# Reading a nanobody interface on a SnoaL-like protein, one side chain at a time

The starting design was a 116-residue nanobody (VHH) modelled against a bacterial SnoaL-like domain-containing protein. All structures and outcomes here are model predictions, so experiments might tell a different story.

Target: MTPQQLTQAQLDAYNRHDINAFMDNYAEDVLVRLFPSNQVLFSNSADMATYYAKNRFNLPNLHAQLVERLVQGNIVIDKELVTGLGSEPVSVIAMYEVVGTKIKNVWFIQ

Starting nanobody: QVQLVESGGGLVRTGGSLRLSCAASGSSFGFYVMKWYRQAPGLQREWIATITIGGTTEYASSVEGRFTGSRENEETVYLYLNNLEPEDTAVYYCEVLSFVSRENYWGQGTQVTVSS

Computed backbone of the complex, before any changes:
Amino acid sequence: MTPQQLTQAQLDAYNRHDINAFMDNYAEDVLVRLFPSNQVLFSNSADMATYYAKNRFNLPNLHAQLVERLVQGNIVIDKELVTGLGSEPVSVIAMYEVVGTKIKNVWFIQ
Amino acid sequence: QVQLVESGGGLVRTGGSLRLSCAASGSSFGFYVMKWYRQAPGLQREWIATITIGGTTEYASSVEGRFTGSRENEETVYLYLNNLEPEDTAVYYCEVLSFVSRENYWGQGTQVTVSS
Repeated sequence: MTPQQLTQAQLDAYNRHDINAFMDNYAEDVLVRLFPSNQVLFSNSADMATYYAKNRFNLPNLHAQLVERLVQGNIVIDKELVTGLGSEPVSVIAMYEVVGTKIKNVWFIQ
Repeated sequence: QVQLVESGGGLVRTGGSLRLSCAASGSSFGFYVMKWYRQAPGLQREWIATITIGGTTEYASSVEGRFTGSRENEETVYLYLNNLEPEDTAVYYCEVLSFVSRENYWGQGTQVTVSS
């Protein structure tokens, strides 16, 4: 899969609320951080899976609309509009780094 | 707009324990990181703990082993203060960075007083 195909696959799984399909796109040792602070949020896929299953995919109306995608080499940057979290849509920008066949690093822009 | 309320402070004797809480409310969605700080009289505010959305915790060396942070849910974290000493006397604050507004929010603080 290309980096953009891999990133699209995890987004499609997110919107189906499919934790197994979602996590299949991530390395076992995925590192998820904020940017620019580099504050670590998750440092492995097991903790990430636990969080998303309990706190995101339990929400019946959760949906992330892809607004814009930038691709350079193994880097994909997605701007999303997420609904179903609360009363208002949330704008999210995420940067993905693909290493081999998996997403290895994620940064959420502060 | 995010509103933060710290609670659980009080007067305890040396060796005692307290549970502080920080609750965020008012806006649509919470935060990725919540941090605890404290400020003793005449001193600068000191970072003491970080609790992330993923449950990762970090502690200042001055409190490691005695203080334990935990996350209840998206909006609420706890800080368990054990084996308290007089030098732990301070106002304890929580801080969040809202990813919606991109601003830091602070509570008004909760007083912890440790008597000998």

Numbering runs sequentially along each chain, with no antibody scheme. In the starting pose, the nanobody's Tyr32, Val33 (CDR1) and Thr52 (CDR2) lay along the target loop carrying Gln39 and Leu41, while its Ile53 met target Leu41, Phe42 and Tyr51. Framework Glu74 hydrogen-bonded to target Tyr51 and formed a salt bridge with target Arg56. The nanobody's Phe29 (CDR1) and Val100 (CDR3) rested on target Val90, and its Arg102 hydrogen-bonded to the backbone of target Gln110.

Each mutant carried one nanobody change and was compared with the reference, meaning the best design up to that point.

## 1. p.Tyr32Ile

With p.Tyr32Ile in CDR1, the design ranked worse. The tyrosine had leaned on target Leu41, and the mutant could not be placed with confidence. Isoleucine is also hydrophobic, so the ring's shape may have mattered.

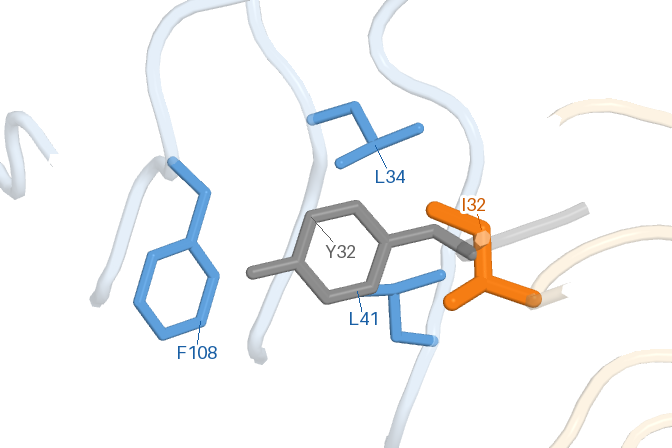
Close-up of p.Tyr32Ile near target Leu34, Leu41 and Phe108, with the old side chain gray, the new one orange and target residues blue. These views use one predicted model apiece and draw its polar contacts as dashes; the description keeps to bonds found in a majority of the models.

## 2. p.Glu58Val

The CDR2 change p.Glu58Val made the nanobody far less likely to bind, by the model. Glu58 had only grazed target Gln39, yet the mutant had no reliable pose. So faint a contact does not explain the loss.

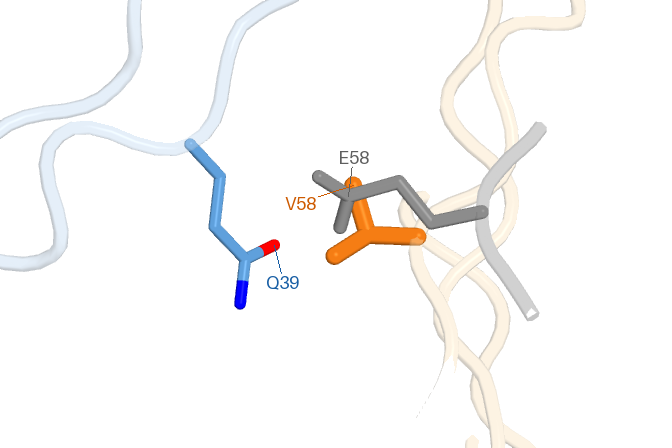
The p.Glu58Val change beside target Gln39.

## 3. p.Ser28Leu

After p.Ser28Leu in CDR1, the modelled interface deteriorated sharply. Serine had brushed target Gly86 and Glu88, whereas leucine left the placement uncertain. A bulky, greasy side chain may fit poorly at this polar edge.

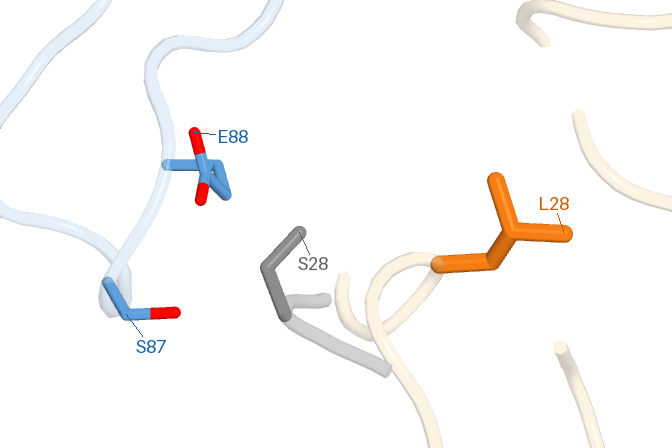
The p.Ser28Leu mutant laid onto the earlier pose, near target Ser87 and Glu88.

## 4. p.Ile53Arg

The p.Ile53Arg mutant, altered in CDR2, ranked far worse. Isoleucine had nestled against target Leu41, Phe42 and Tyr51, and no trustworthy pose emerged with arginine. A long, charged side chain probably suited that nonpolar patch badly.

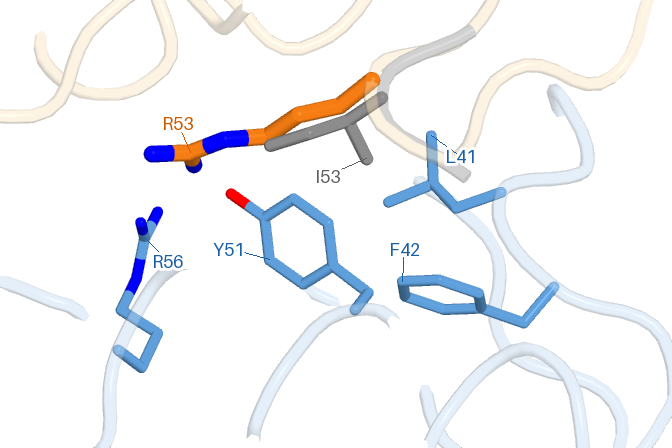
The p.Ile53Arg mutant superposed on the earlier pose, with target Leu41, Phe42, Tyr51 and Arg56.

## 5. p.Ile53Pro

With p.Ile53Pro, the modelled interface improved, and this mutant became the reference. Proline kept the contacts with target Leu41, Phe42 and Tyr51. Elsewhere, the nanobody's Phe31 gained packing against target Phe42 and Tyr52, and its Leu97 reached target Leu34. Proline is compact and nonpolar and restricts the backbone, so it may have preserved the patch while helping its neighbours settle.

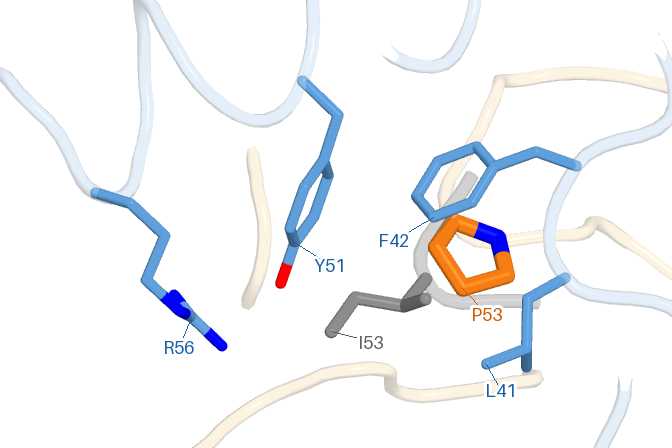
The p.Ile53Pro change among target Leu41, Phe42, Tyr51 and Arg56.

## 6. p.Gly54Glu

Next door, p.Gly54Glu ranked far worse than the Pro53 reference. Glycine had sat lightly by target Leu41, Phe42 and Asp47. Glutamate pressed against the latter two, bringing like charges together, and the nanobody's Phe29 and Leu97 lost their hold on target Val90 and Leu34, respectively. Crowding was a likely cause, perhaps compounded by repulsion.

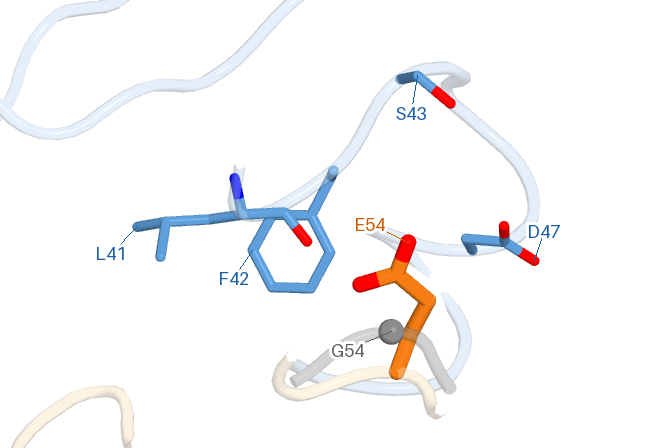
The p.Gly54Glu change facing target Leu41, Phe42, Ser43 and Asp47.

## 7. p.Phe31Ile

By the model, p.Phe31Ile in CDR1 left the design less likely to bind. Phenylalanine had touched target Leu41, Phe42, Tyr51, Tyr52 and Phe108, with a backbone hydrogen bond to Tyr51. Isoleucine kept only the packing with Leu41 and Tyr51, and the nanobody's Phe29 came off target Val92. The shorter side chain apparently could not span this aromatic cluster.

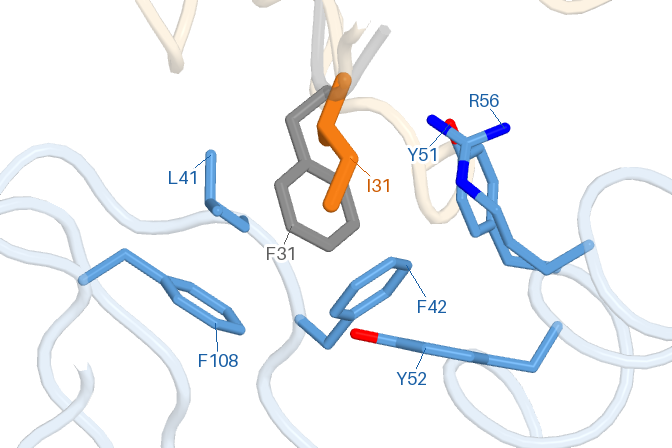
The p.Phe31Ile change amid target Leu41, Phe42, Tyr51, Tyr52, Arg56 and Phe108.

## 8. p.Leu97Asn

In CDR3, p.Leu97Asn ranked about the same, and the reference stayed. Leucine had lain against target Leu34 and Gln39, while asparagine merely skimmed target Gln110. The leucine's packing therefore seemed to contribute little.

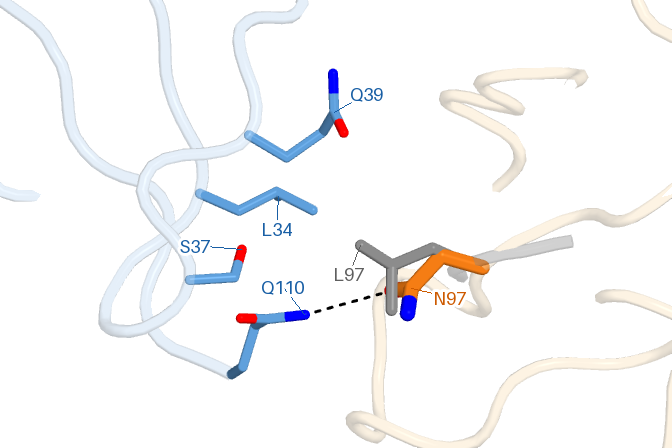
The p.Leu97Asn change near target Leu34, Ser37, Gln39 and Gln110.

## 9. p.Val33Leu

The modelled interface deteriorated with p.Val33Leu in CDR1. Both side chains contacted target Gln39, but the nanobody's Leu97 lost target Leu34. That loss had been harmless in mutant 8, so the contacts leave this result unexplained, though extra bulk is a possible cause.

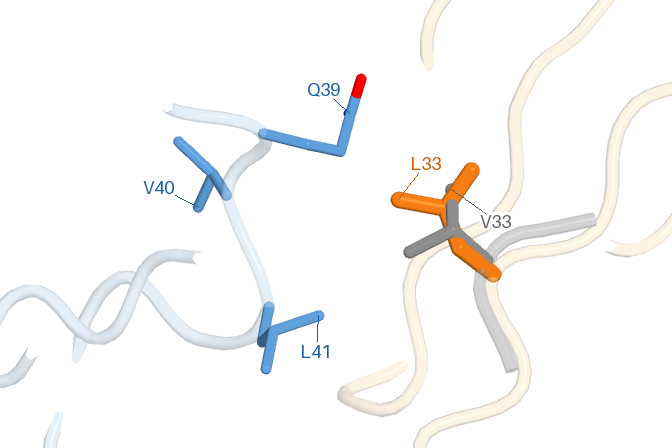
The p.Val33Leu change alongside target Gln39, Val40 and Leu41.

## 10. p.Leu97Gln

Introducing p.Leu97Gln left the ranking essentially unchanged, and it was not kept. Glutamine traded the packing against target Leu34 and Gln39 for a hydrogen bond to target Gln110. As with asparagine, a polar amide was tolerated without being an advantage.

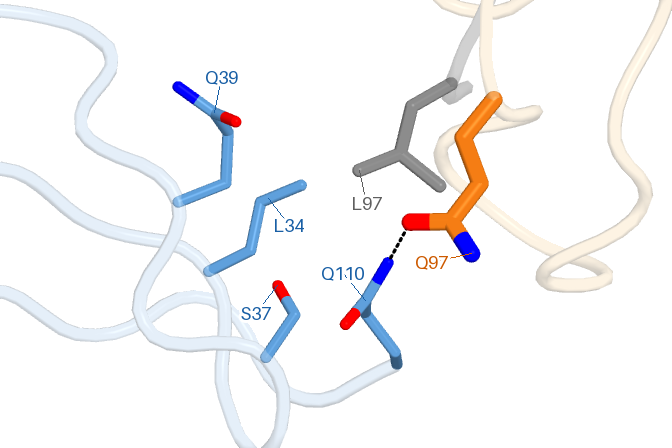
The p.Leu97Gln change with target Leu34, Ser37, Gln39 and Gln110.

## 11. p.Ser28Thr

With p.Ser28Thr, the nanobody was about as likely to bind, by the model, so serine remained. It had no stable target contact in this reference. Threonine just reached target Leu85, while the nanobody's Phe29 lost target Val92. Taken with the earlier leucine, this suggested a preference for small, polar residues here.

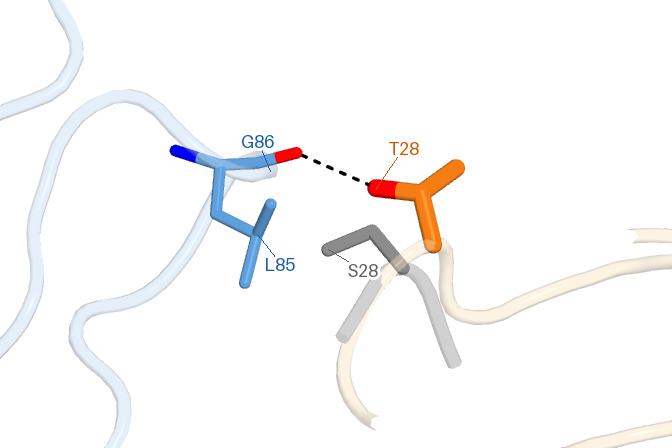
The p.Ser28Thr change next to target Leu85 and Gly86.

## 12. p.Thr56Val

The CDR2 mutant p.Thr56Val ranked worse. Threonine had lightly touched target Asp47, whereas valine brushed target Ser43, and the nanobody's Leu97 lost target Leu34. The two side chains are similar in shape, which points to the hydroxyl as useful beside an aspartate.

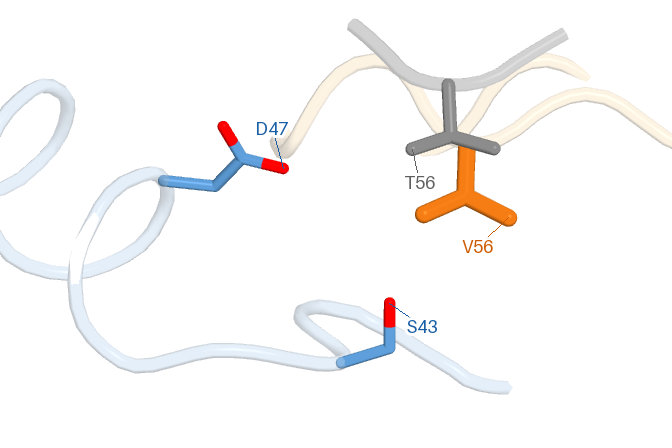
The p.Thr56Val change by target Ser43 and Asp47.

## 13. p.Gly54Leu

For p.Gly54Leu, the model made binding far less likely. Leucine pushed against target Phe42, Asp47 and Tyr51, but the nanobody's Pro53 lost target Leu41 and Phe42, and its Glu74 no longer rested on target Tyr51. Since charged and neutral replacements both fared badly, the position probably needed glycine's small size or backbone freedom.

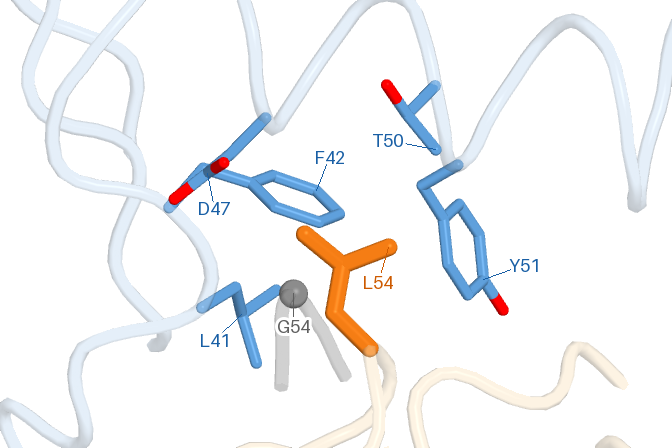
The p.Gly54Leu change facing target Leu41, Phe42, Asp47, Thr50 and Tyr51.

## 14. p.Val100Glu

The CDR3 change p.Val100Glu ranked far better, and it joined Pro53 in the new reference. Valine had by then only grazed target Val90, and glutamate made no lasting target contact.

The gains lay elsewhere: the nanobody's Thr52 and Thr56 hydrogen-bonded to target Asp47, and its Val33 met target Leu41. Meanwhile, its Phe31, Leu97 and Phe99 lost target Tyr52, Leu34 and Val92, respectively. A charged residue may have suited a largely exposed position and let the loops reseat, but the contacts do not show how.

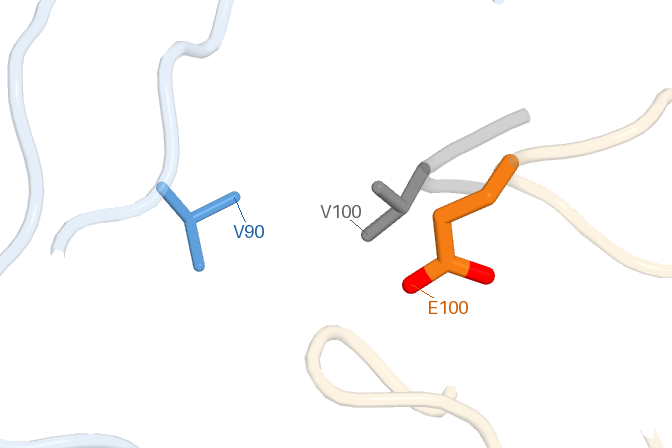
The p.Val100Glu change near target Val90.

## 15. p.Phe99Val

Against the new reference, p.Phe99Val in CDR3 made the modelled interface deteriorate badly. Phenylalanine had covered target Leu34, Phe108, Ile109 and Gln110. Valine retained only the Leu34 contact and a backbone hydrogen bond to Gln110, and the pose shifted.

The nanobody's Gly30, Phe31 and Gly54 found new contacts, but its Phe29 lost target Arg56 and Val92, and its Val33 lost target Leu41. The large ring had probably anchored CDR3 on the target's strands.

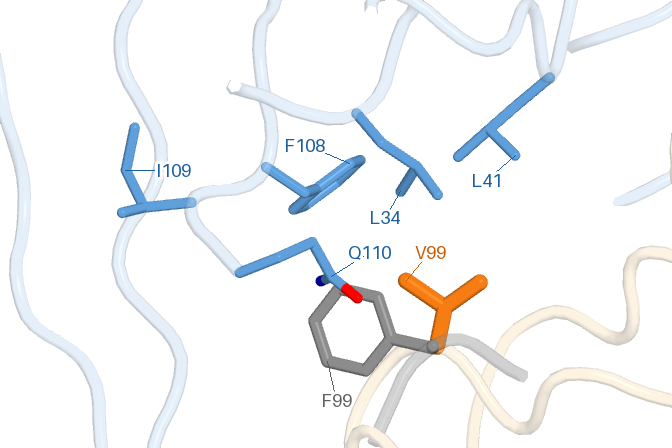
The p.Phe99Val change among target Leu34, Leu41, Phe108, Ile109 and Gln110.

## 16. p.Val33Ile

The p.Val33Ile mutant ranked far worse. Like valine, isoleucine contacted target Gln39 and Leu41, and the nanobody's Phe31 gained a backbone hydrogen bond to target Tyr51. However, its Thr52 and Ser98 lost hydrogen bonds to target Asp47 and Gln110, respectively, and its Phe99 left target Ile109. Together with the leucine result, this suggested that even one extra carbon disturbed the fit.

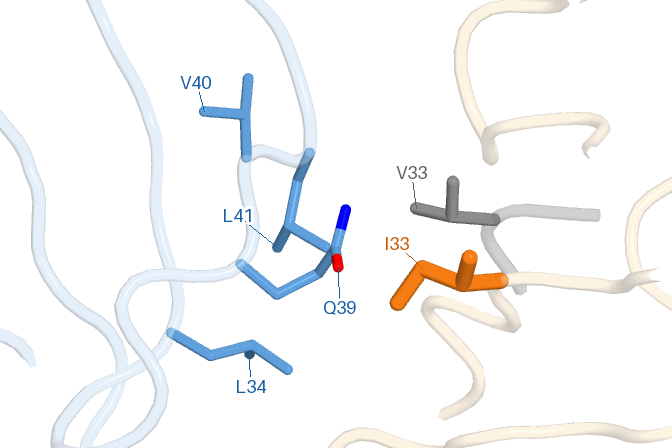
The p.Val33Ile change beside target Leu34, Gln39, Val40 and Leu41.

## 17. p.Phe29Ser

With p.Phe29Ser in CDR1, the design was far less likely to bind, by the model. The backbone hydrogen bond to target Arg56 survived, but packing against target Leu85, Val90 and Val92 vanished. The nanobody's Thr52 and Thr56 also let go of target Asp47, and its Val33 left target Leu41. New contacts from its Gly54, Leu97 and Phe99 did not compensate, presumably because serine left the hydrophobic patch uncovered.

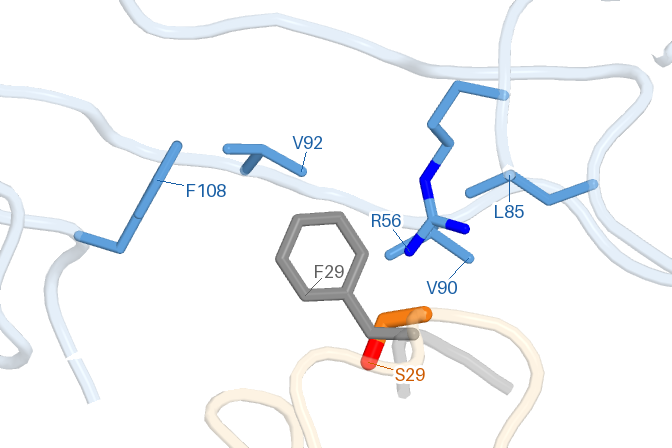
The p.Phe29Ser change with target Arg56, Leu85, Val90, Val92 and Phe108.

## What the target asks of a binder

The best design was p.Ile53Pro + p.Val100Glu, which ranked far better than the start and had a confidently predicted interface.

Final nanobody: QVQLVESGGGLVRTGGSLRLSCAASGSSFGFYVMKWYRQAPGLQREWIATITPGGTTEYASSVEGRFTGSRENEETVYLYLNNLEPEDTAVYYCEVLSFESRENYWGQGTQVTVSS

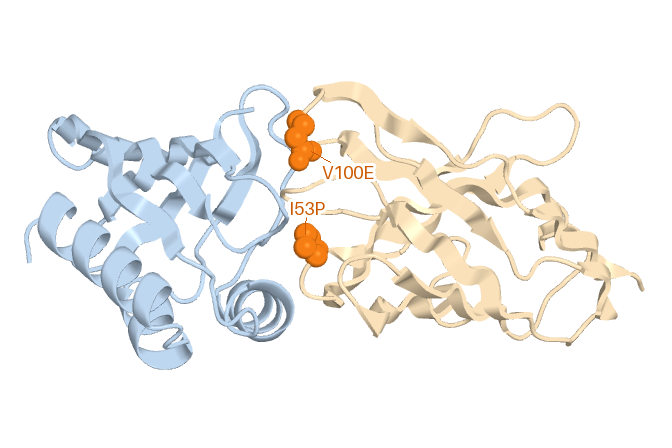
The final complex, with the target pale blue, the nanobody pale orange and the side chains that differ from the start as orange spheres.

The predictions favored large aromatic side chains at three nanobody positions: Phe29 over target Leu85, Val90 and Val92; Phe31 against target Leu41, Phe42, Tyr51 and Phe108; and Phe99 on target Leu34, Phe108 and Ile109. Shrinking any of them hurt, as did replacing Tyr32 with isoleucine.

Along the target's Gln39 to Phe42 loop, the model preferred compact nanobody residues: Val33, Pro53 and Gly54. Polar contacts completed the interface, with the nanobody's Thr52 and Thr56 bonding to target Asp47 and its Ser98, Phe99 and Arg102 to target Gln110. Its Glu74, never varied, paired with target Tyr51 and Arg56.

At the nanobody's margins, the predictions favored glutamate over valine at 58 and 100 and a small polar residue at 28, while 97 tolerated amides. They argued against added bulk at 28, 33 or 54, arginine at 53, and losing the hydroxyl at 56.